Client: An isoleucine on a strand, with a valine nearby, makes a hydrophobic patch in a site with many charged residues. The target is UPF0201 protein Pcal_0593 from Pyrobaculum calidifontis, and the binder is an antibody Fv.

Target: MRVEAVVEVRLTEDKKKVLKALENVFTPVNIREEPSDVGVVLISTCDGHKCLEKLRGAIWRQGIQDAARSVISKGVVGEDTVIFSINKQAAYVGVVSFVTEPGESPLGPITFTVKTSNVRQFIDWLAPRTYRGKVYYEAPPPD

Starting design: VH: QVQLVQSGAEVKKPGASVKVSCKAFGYTFTDYDMHWVRQAPGQGLEWVGWINPKKGETNYAQKFQGRVTMTRDTSISTAYMELSRLRSDDTAVYYCARSLLLFFFFPIWGQGTMVTVSS VL: DIQMTQSPSSVSASVGDRVTIACRASESGNIKVNWYQQRPGKAPQLLIYADYNLHSGVPSRFSGSGSGTDFTLTINSLQPEDFATYYCQQSNSKRSTFGGGTKLEIK

Consultant: That isoleucine is target Ile83, and the valine is Val77. I mark binder residues HC or LC for the heavy or light chain, numbered sequentially along each. All structures here are models, and every effect on binding is an estimate that no experiment has checked. The baseline is the best design so far.

Client: The first trial combines HC L100F and F103Q with LC Y52F and N53L. HC Leu100 rests on target Glu4, and HC Phe103 on Val77 and Ile83. LC Tyr52 hydrogen-bonds to the target's Val99 backbone and touches Thr100 and Pro102, while LC Asn53 grazes Ser85 and Pro109. What happens?

Consultant: The design is predicted to bind better and becomes the baseline. HC Phe100 covers target Glu4, Val6 and Ile43, and HC Gln103 keeps Ile83 while hydrogen-bonding to Thr113. LC Phe52 gives up the hydrogen bond but lies along the target loop from Val99 to Pro102, and LC Leu53 makes only light contact. Broader packing may help, though no single mutation can take the credit.

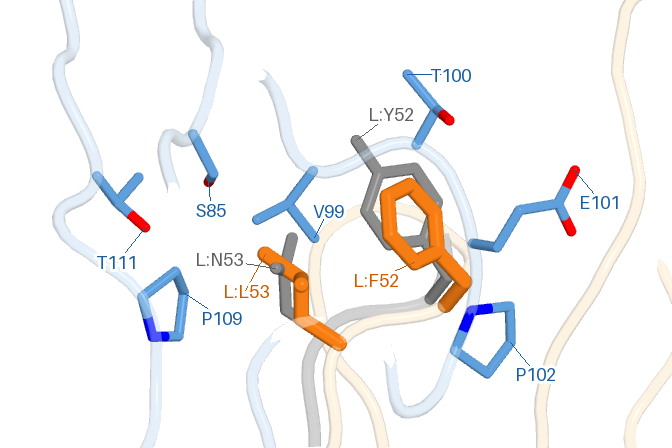
LC Y52F and N53L near target Val99 to Pro102, Ser85 and Pro109, with old side chains gray, new ones orange and target residues blue. Each close-up shows one of several predicted models, with close polar atoms joined by dashes; the text counts only contacts that most of the models share.

Client: What about HC K54E, in CDR-H2? The lysine has no stable contact with the target.

Consultant: It ranks about the same, so the baseline stays. The glutamate finds no partner either. Contacts appear elsewhere, including a salt bridge from LC Lys94 to target Glu79, without a net benefit.

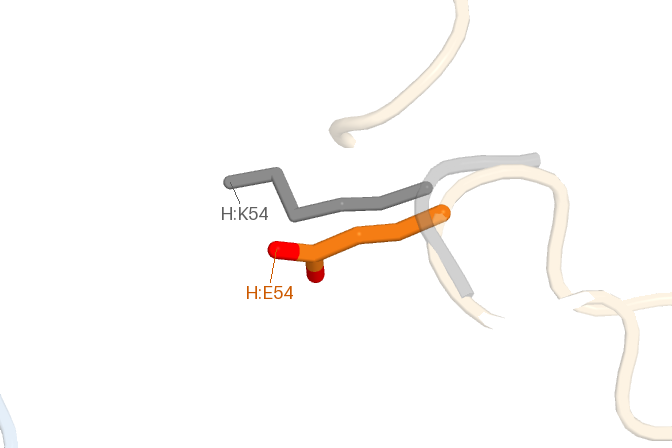
HC K54E, with no target residue near enough to draw.

Client: HC Leu102, in CDR-H3, nestles against target Arg2, Val3, Glu4, Thr113 and Lys115. How does L102K fare?

Consultant: That variant is predicted to bind worse. The lysine merely brushes Glu4, and HC Phe100 loses target Glu4 and Ile43. A positive charge is probably unwelcome beside the target's Arg2 and Lys115.

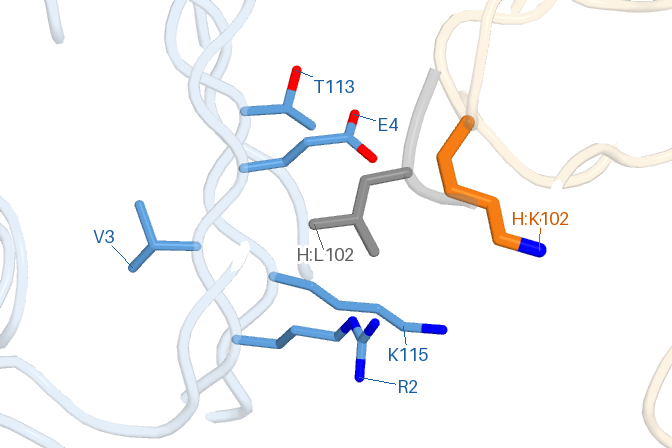
HC L102K with target Arg2, Val3, Glu4, Thr113 and Lys115.

Client: And LC I31Y, in CDR-L1, where the isoleucine just reaches target Val76?

Consultant: The ranking hardly moves, and the mutation is not kept. The tyrosine makes no lasting contact. LC Tyr49 gains contacts with target Ile83 and Thr111, but HC Phe100 loses some packing and HC Asp31 its salt bridge, so the shifts may cancel.

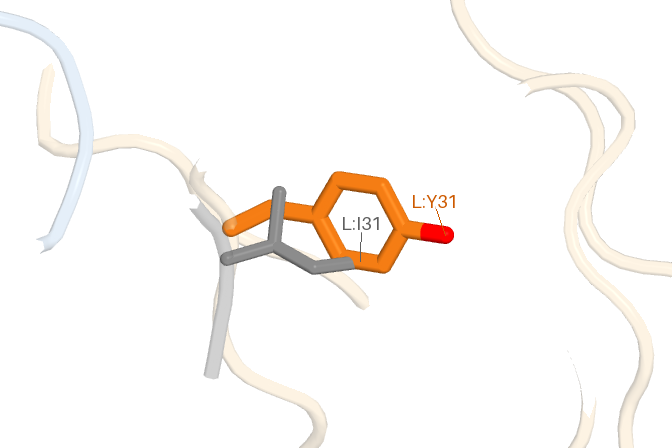
LC I31Y, with no target residue in drawing range.

Client: LC Lys32 hydrogen-bonds to the backbone of target Lys74 and lies against Gly75, Val77 and Ile83. What does K32E do?

Consultant: It ranks far lower. The model cannot place this binder reliably, so its new contacts are uncertain. Lysine can donate a hydrogen bond to a backbone carbonyl, whereas glutamate cannot and may be repelled by it.

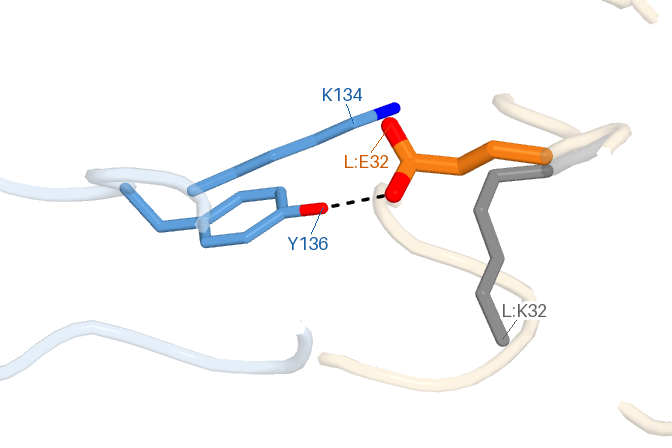
LC K32E, with the old binder laid onto the new pose and target Lys134 and Tyr136 drawn.

Client: The next trial joins HC R98H, F100D and Q103F with LC N30W. HC Arg98 forms a salt bridge with target Glu34, HC Phe100 covers Glu4, Val6 and Ile43, and HC Gln103 meets Ile83 and Thr113. LC Asn30 lies along target Val76 to Gly78, hydrogen-bonding to Gly78 through both backbone and side chain. What is the result?

Consultant: The combination is predicted to bind worse. HC His98 and Asp100 have no steady partners, and HC Phe103 touches only target Val77. LC Trp30 preserves the packing and backbone bond but loses the side-chain bond. Any of these losses could matter, and the trial cannot separate them.

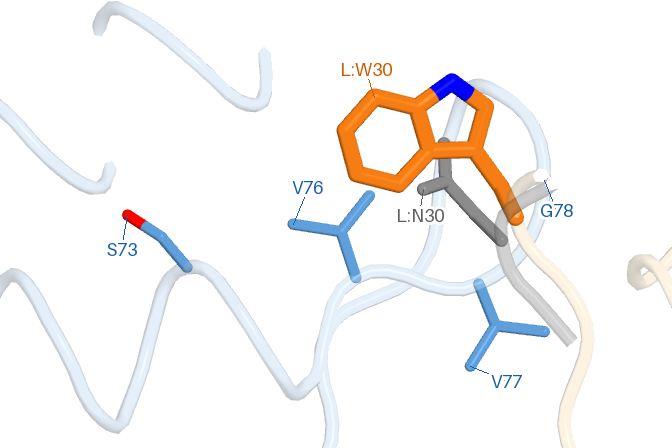
LC N30W with target Ser73, Val76, Val77 and Gly78.

Client: LC Ser91, in CDR-L3, skims target Val77. What comes of S91F?

Consultant: This one ranks higher and is the new baseline. The phenylalanine ring settles against both Val77 and Ile83, probably burying hydrophobic target surface that the small, polar serine leaves uncovered.

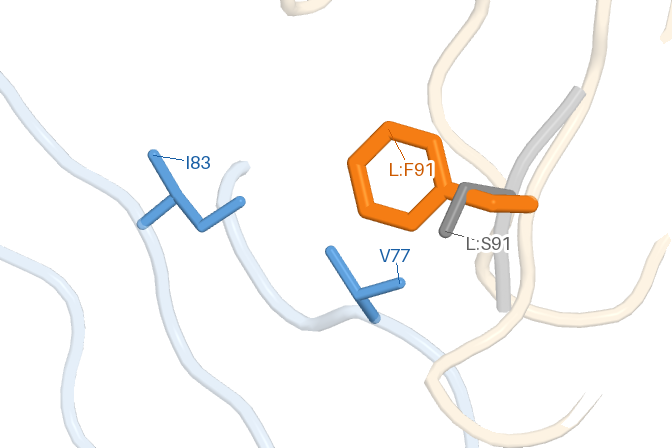
LC S91F with target Val77 and Ile83.

Client: In this baseline, HC Lys54 sits near the like charge of target Arg2. How does K54E do here?

Consultant: Predicted binding is about level, so lysine stays. The glutamate forms no steady contact, which suggests that any repulsion it relieves is minor.

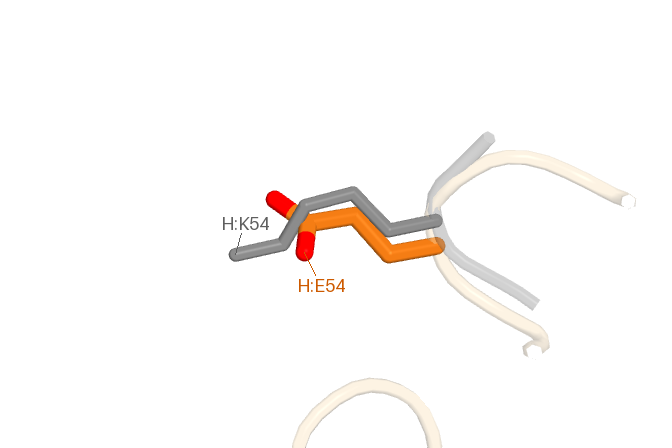
HC K54E, with no target residue close enough to show.

Client: HC Asp33, in CDR-H1, makes no consistent contact with the target. What about D33I?

Consultant: The design is predicted to bind far worse. Isoleucine makes no steady contact either, yet LC Phe91 loses target Val77 and Ile83, and LC Asn30 loses Val76. Direct contacts don't explain this. The aspartate may support the binder's loop arrangement or its angle of approach.

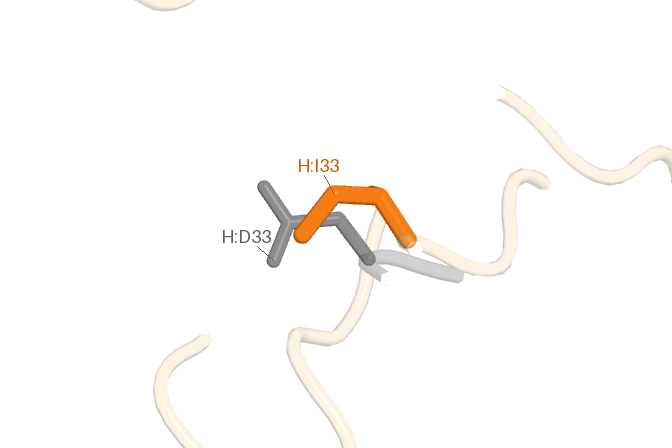
HC D33I, with no target residue near enough to appear.

Client: LC Lys32 now touches target Gly75 and Val77 and still bonds to the Lys74 backbone. How does K32T compare?

Consultant: It ranks lower. Threonine retains only Val77, and LC Phe91 slips off target Ile83. Threonine is probably too short to reach that backbone, so both replacements point to a need for lysine's long, positively charged donor.

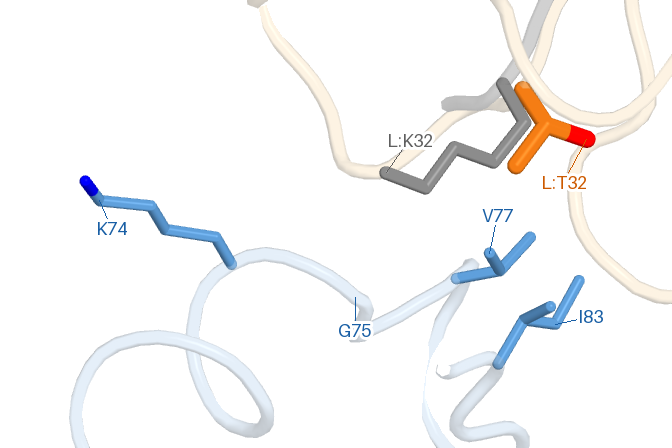
LC K32T with target Lys74, Gly75, Val77 and Ile83.

Client: HC Gln103 leans on target Ile83 and Thr113 and hydrogen-bonds to the latter. What does Q103N bring?

Consultant: It is predicted to bind slightly better and is carried forward. The asparagine only grazes target Glu4, Ile83 and Thr113, so the contacts don't account for the small gain. Perhaps a shorter amide fits more easily here.

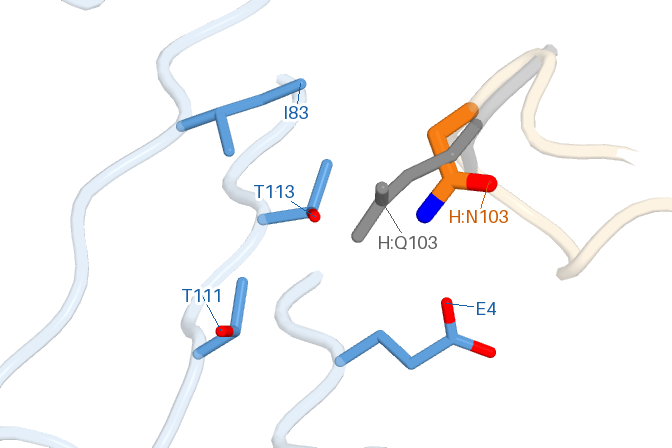
HC Q103N with target Glu4, Ile83, Thr111 and Thr113.

Client: LC Phe52, in CDR-L2, covers the target loop from Val99 to Pro102. What happens with F52H?

Consultant: The histidine variant ranks lower, despite some added contacts elsewhere. It holds target Thr100 to Pro102 but loses Val99. A smaller, more polar ring likely covers this loop less well.

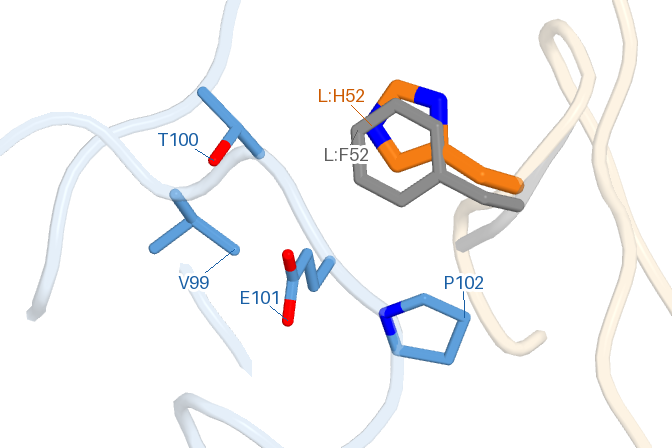
LC F52H with target Val99, Thr100, Glu101 and Pro102.

Client: And HC K54E on the present baseline, where the lysine has no steady partner?

Consultant: Again the rank is essentially unchanged, and the baseline stands. The glutamate remains unengaged, while HC Asn103 gains a hydrogen bond to target Thr113 and HC Phe100 and Leu102 shed some packing. Either charge seems acceptable at this position.

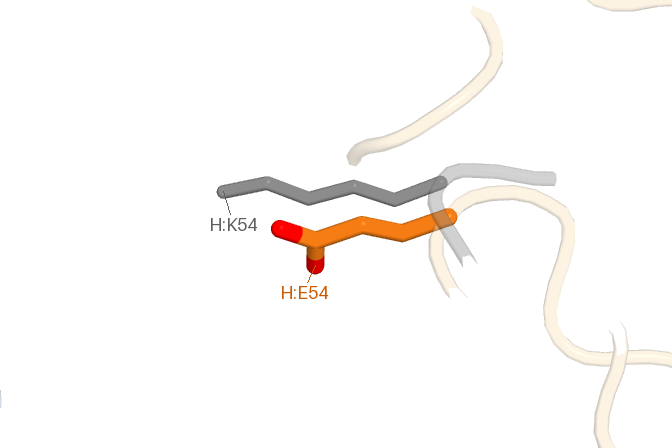
HC K54E, with no target residue within drawing distance.

Client: LC Ala50 has no regular contact with the target. How does A50L turn out?

Consultant: It is predicted to bind about as well, and alanine stays. Leucine reaches target Ile83, but HC Phe100 loses Glu4 and Ile43. The added bulk may simply trade one patch of packing for another.

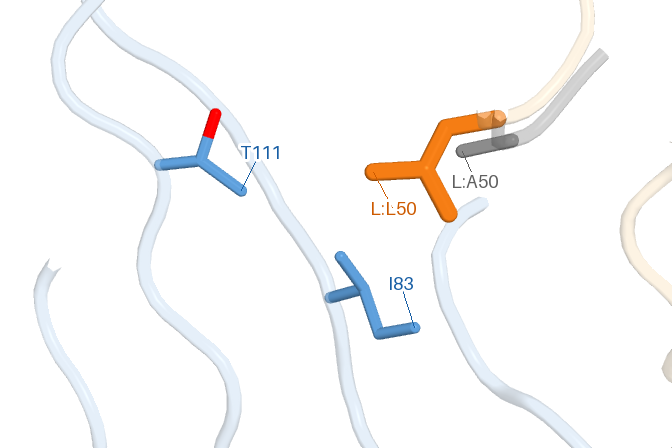
LC A50L with target Ile83 and Thr111.

Client: HC Leu102 still contacts target Arg2, Val3, Glu4, Thr113 and Lys115. What about L102D?

Consultant: The two rank about equally, so leucine is retained. Aspartate forms salt bridges with Arg2 and Lys115, which plausibly compensate for reduced packing. That fits the lower rank of lysine beside those same positive charges.

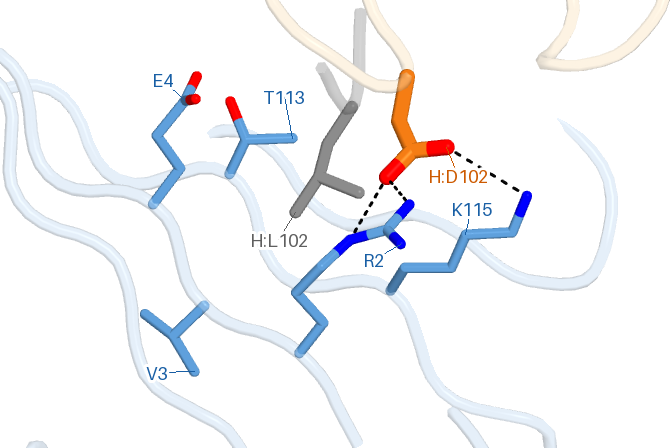
HC L102D with target Arg2, Val3, Glu4, Thr113 and Lys115.

Client: Which design is best overall?

Consultant: The one carrying HC L100F and F103N with LC Y52F, N53L and S91F. It is predicted to bind far better than the start, and its interface is modeled with confidence.

Final design: VH: QVQLVQSGAEVKKPGASVKVSCKAFGYTFTDYDMHWVRQAPGQGLEWVGWINPKKGETNYAQKFQGRVTMTRDTSISTAYMELSRLRSDDTAVYYCARSFLLNFFFPIWGQGTMVTVSS VL: DIQMTQSPSSVSASVGDRVTIACRASESGNIKVNWYQQRPGKAPQLLIYADFLLHSGVPSRFSGSGSGTDFTLTINSLQPEDFATYYCQQFNSKRSTFGGGTKLEIK

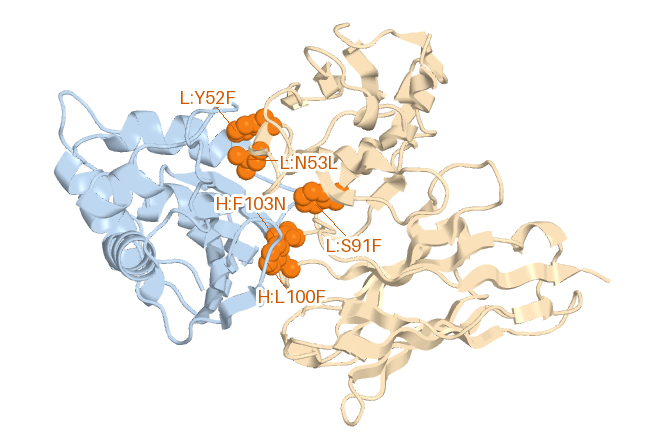
The final complex, with the target pale blue, the binder pale orange and side chains that differ from the start as orange spheres.

Client: So what does this target want from a binder?

Consultant: The predictions favor hydrophobic cover for target Val77 and Ile83, supplied by LC Phe91, and a long positive donor, LC Lys32, for the Lys74 backbone. They also favor a nonpolar ring at LC position 52, over the target's Val99 to Pro102 loop. HC Phe100 spans target Glu4, Val6 and Ile43, though its contribution is never isolated. HC position 102 accepts leucine for packing or aspartate for salt bridges, and HC position 103 slightly prefers asparagine to glutamine.

The best model also keeps polar links from HC Asp31 to target Arg32, HC Tyr32 and Arg98 to target Glu34, LC Asn30 to target Gly78, LC Ser56 to target Glu8, and LC Ser93 to target Asp80. The predictions argue against a positive charge at HC position 102, an acidic or short side chain at LC position 32, histidine at LC position 52, and a hydrophobic swap such as isoleucine for HC Asp33, even though that aspartate has no steady contact with the target.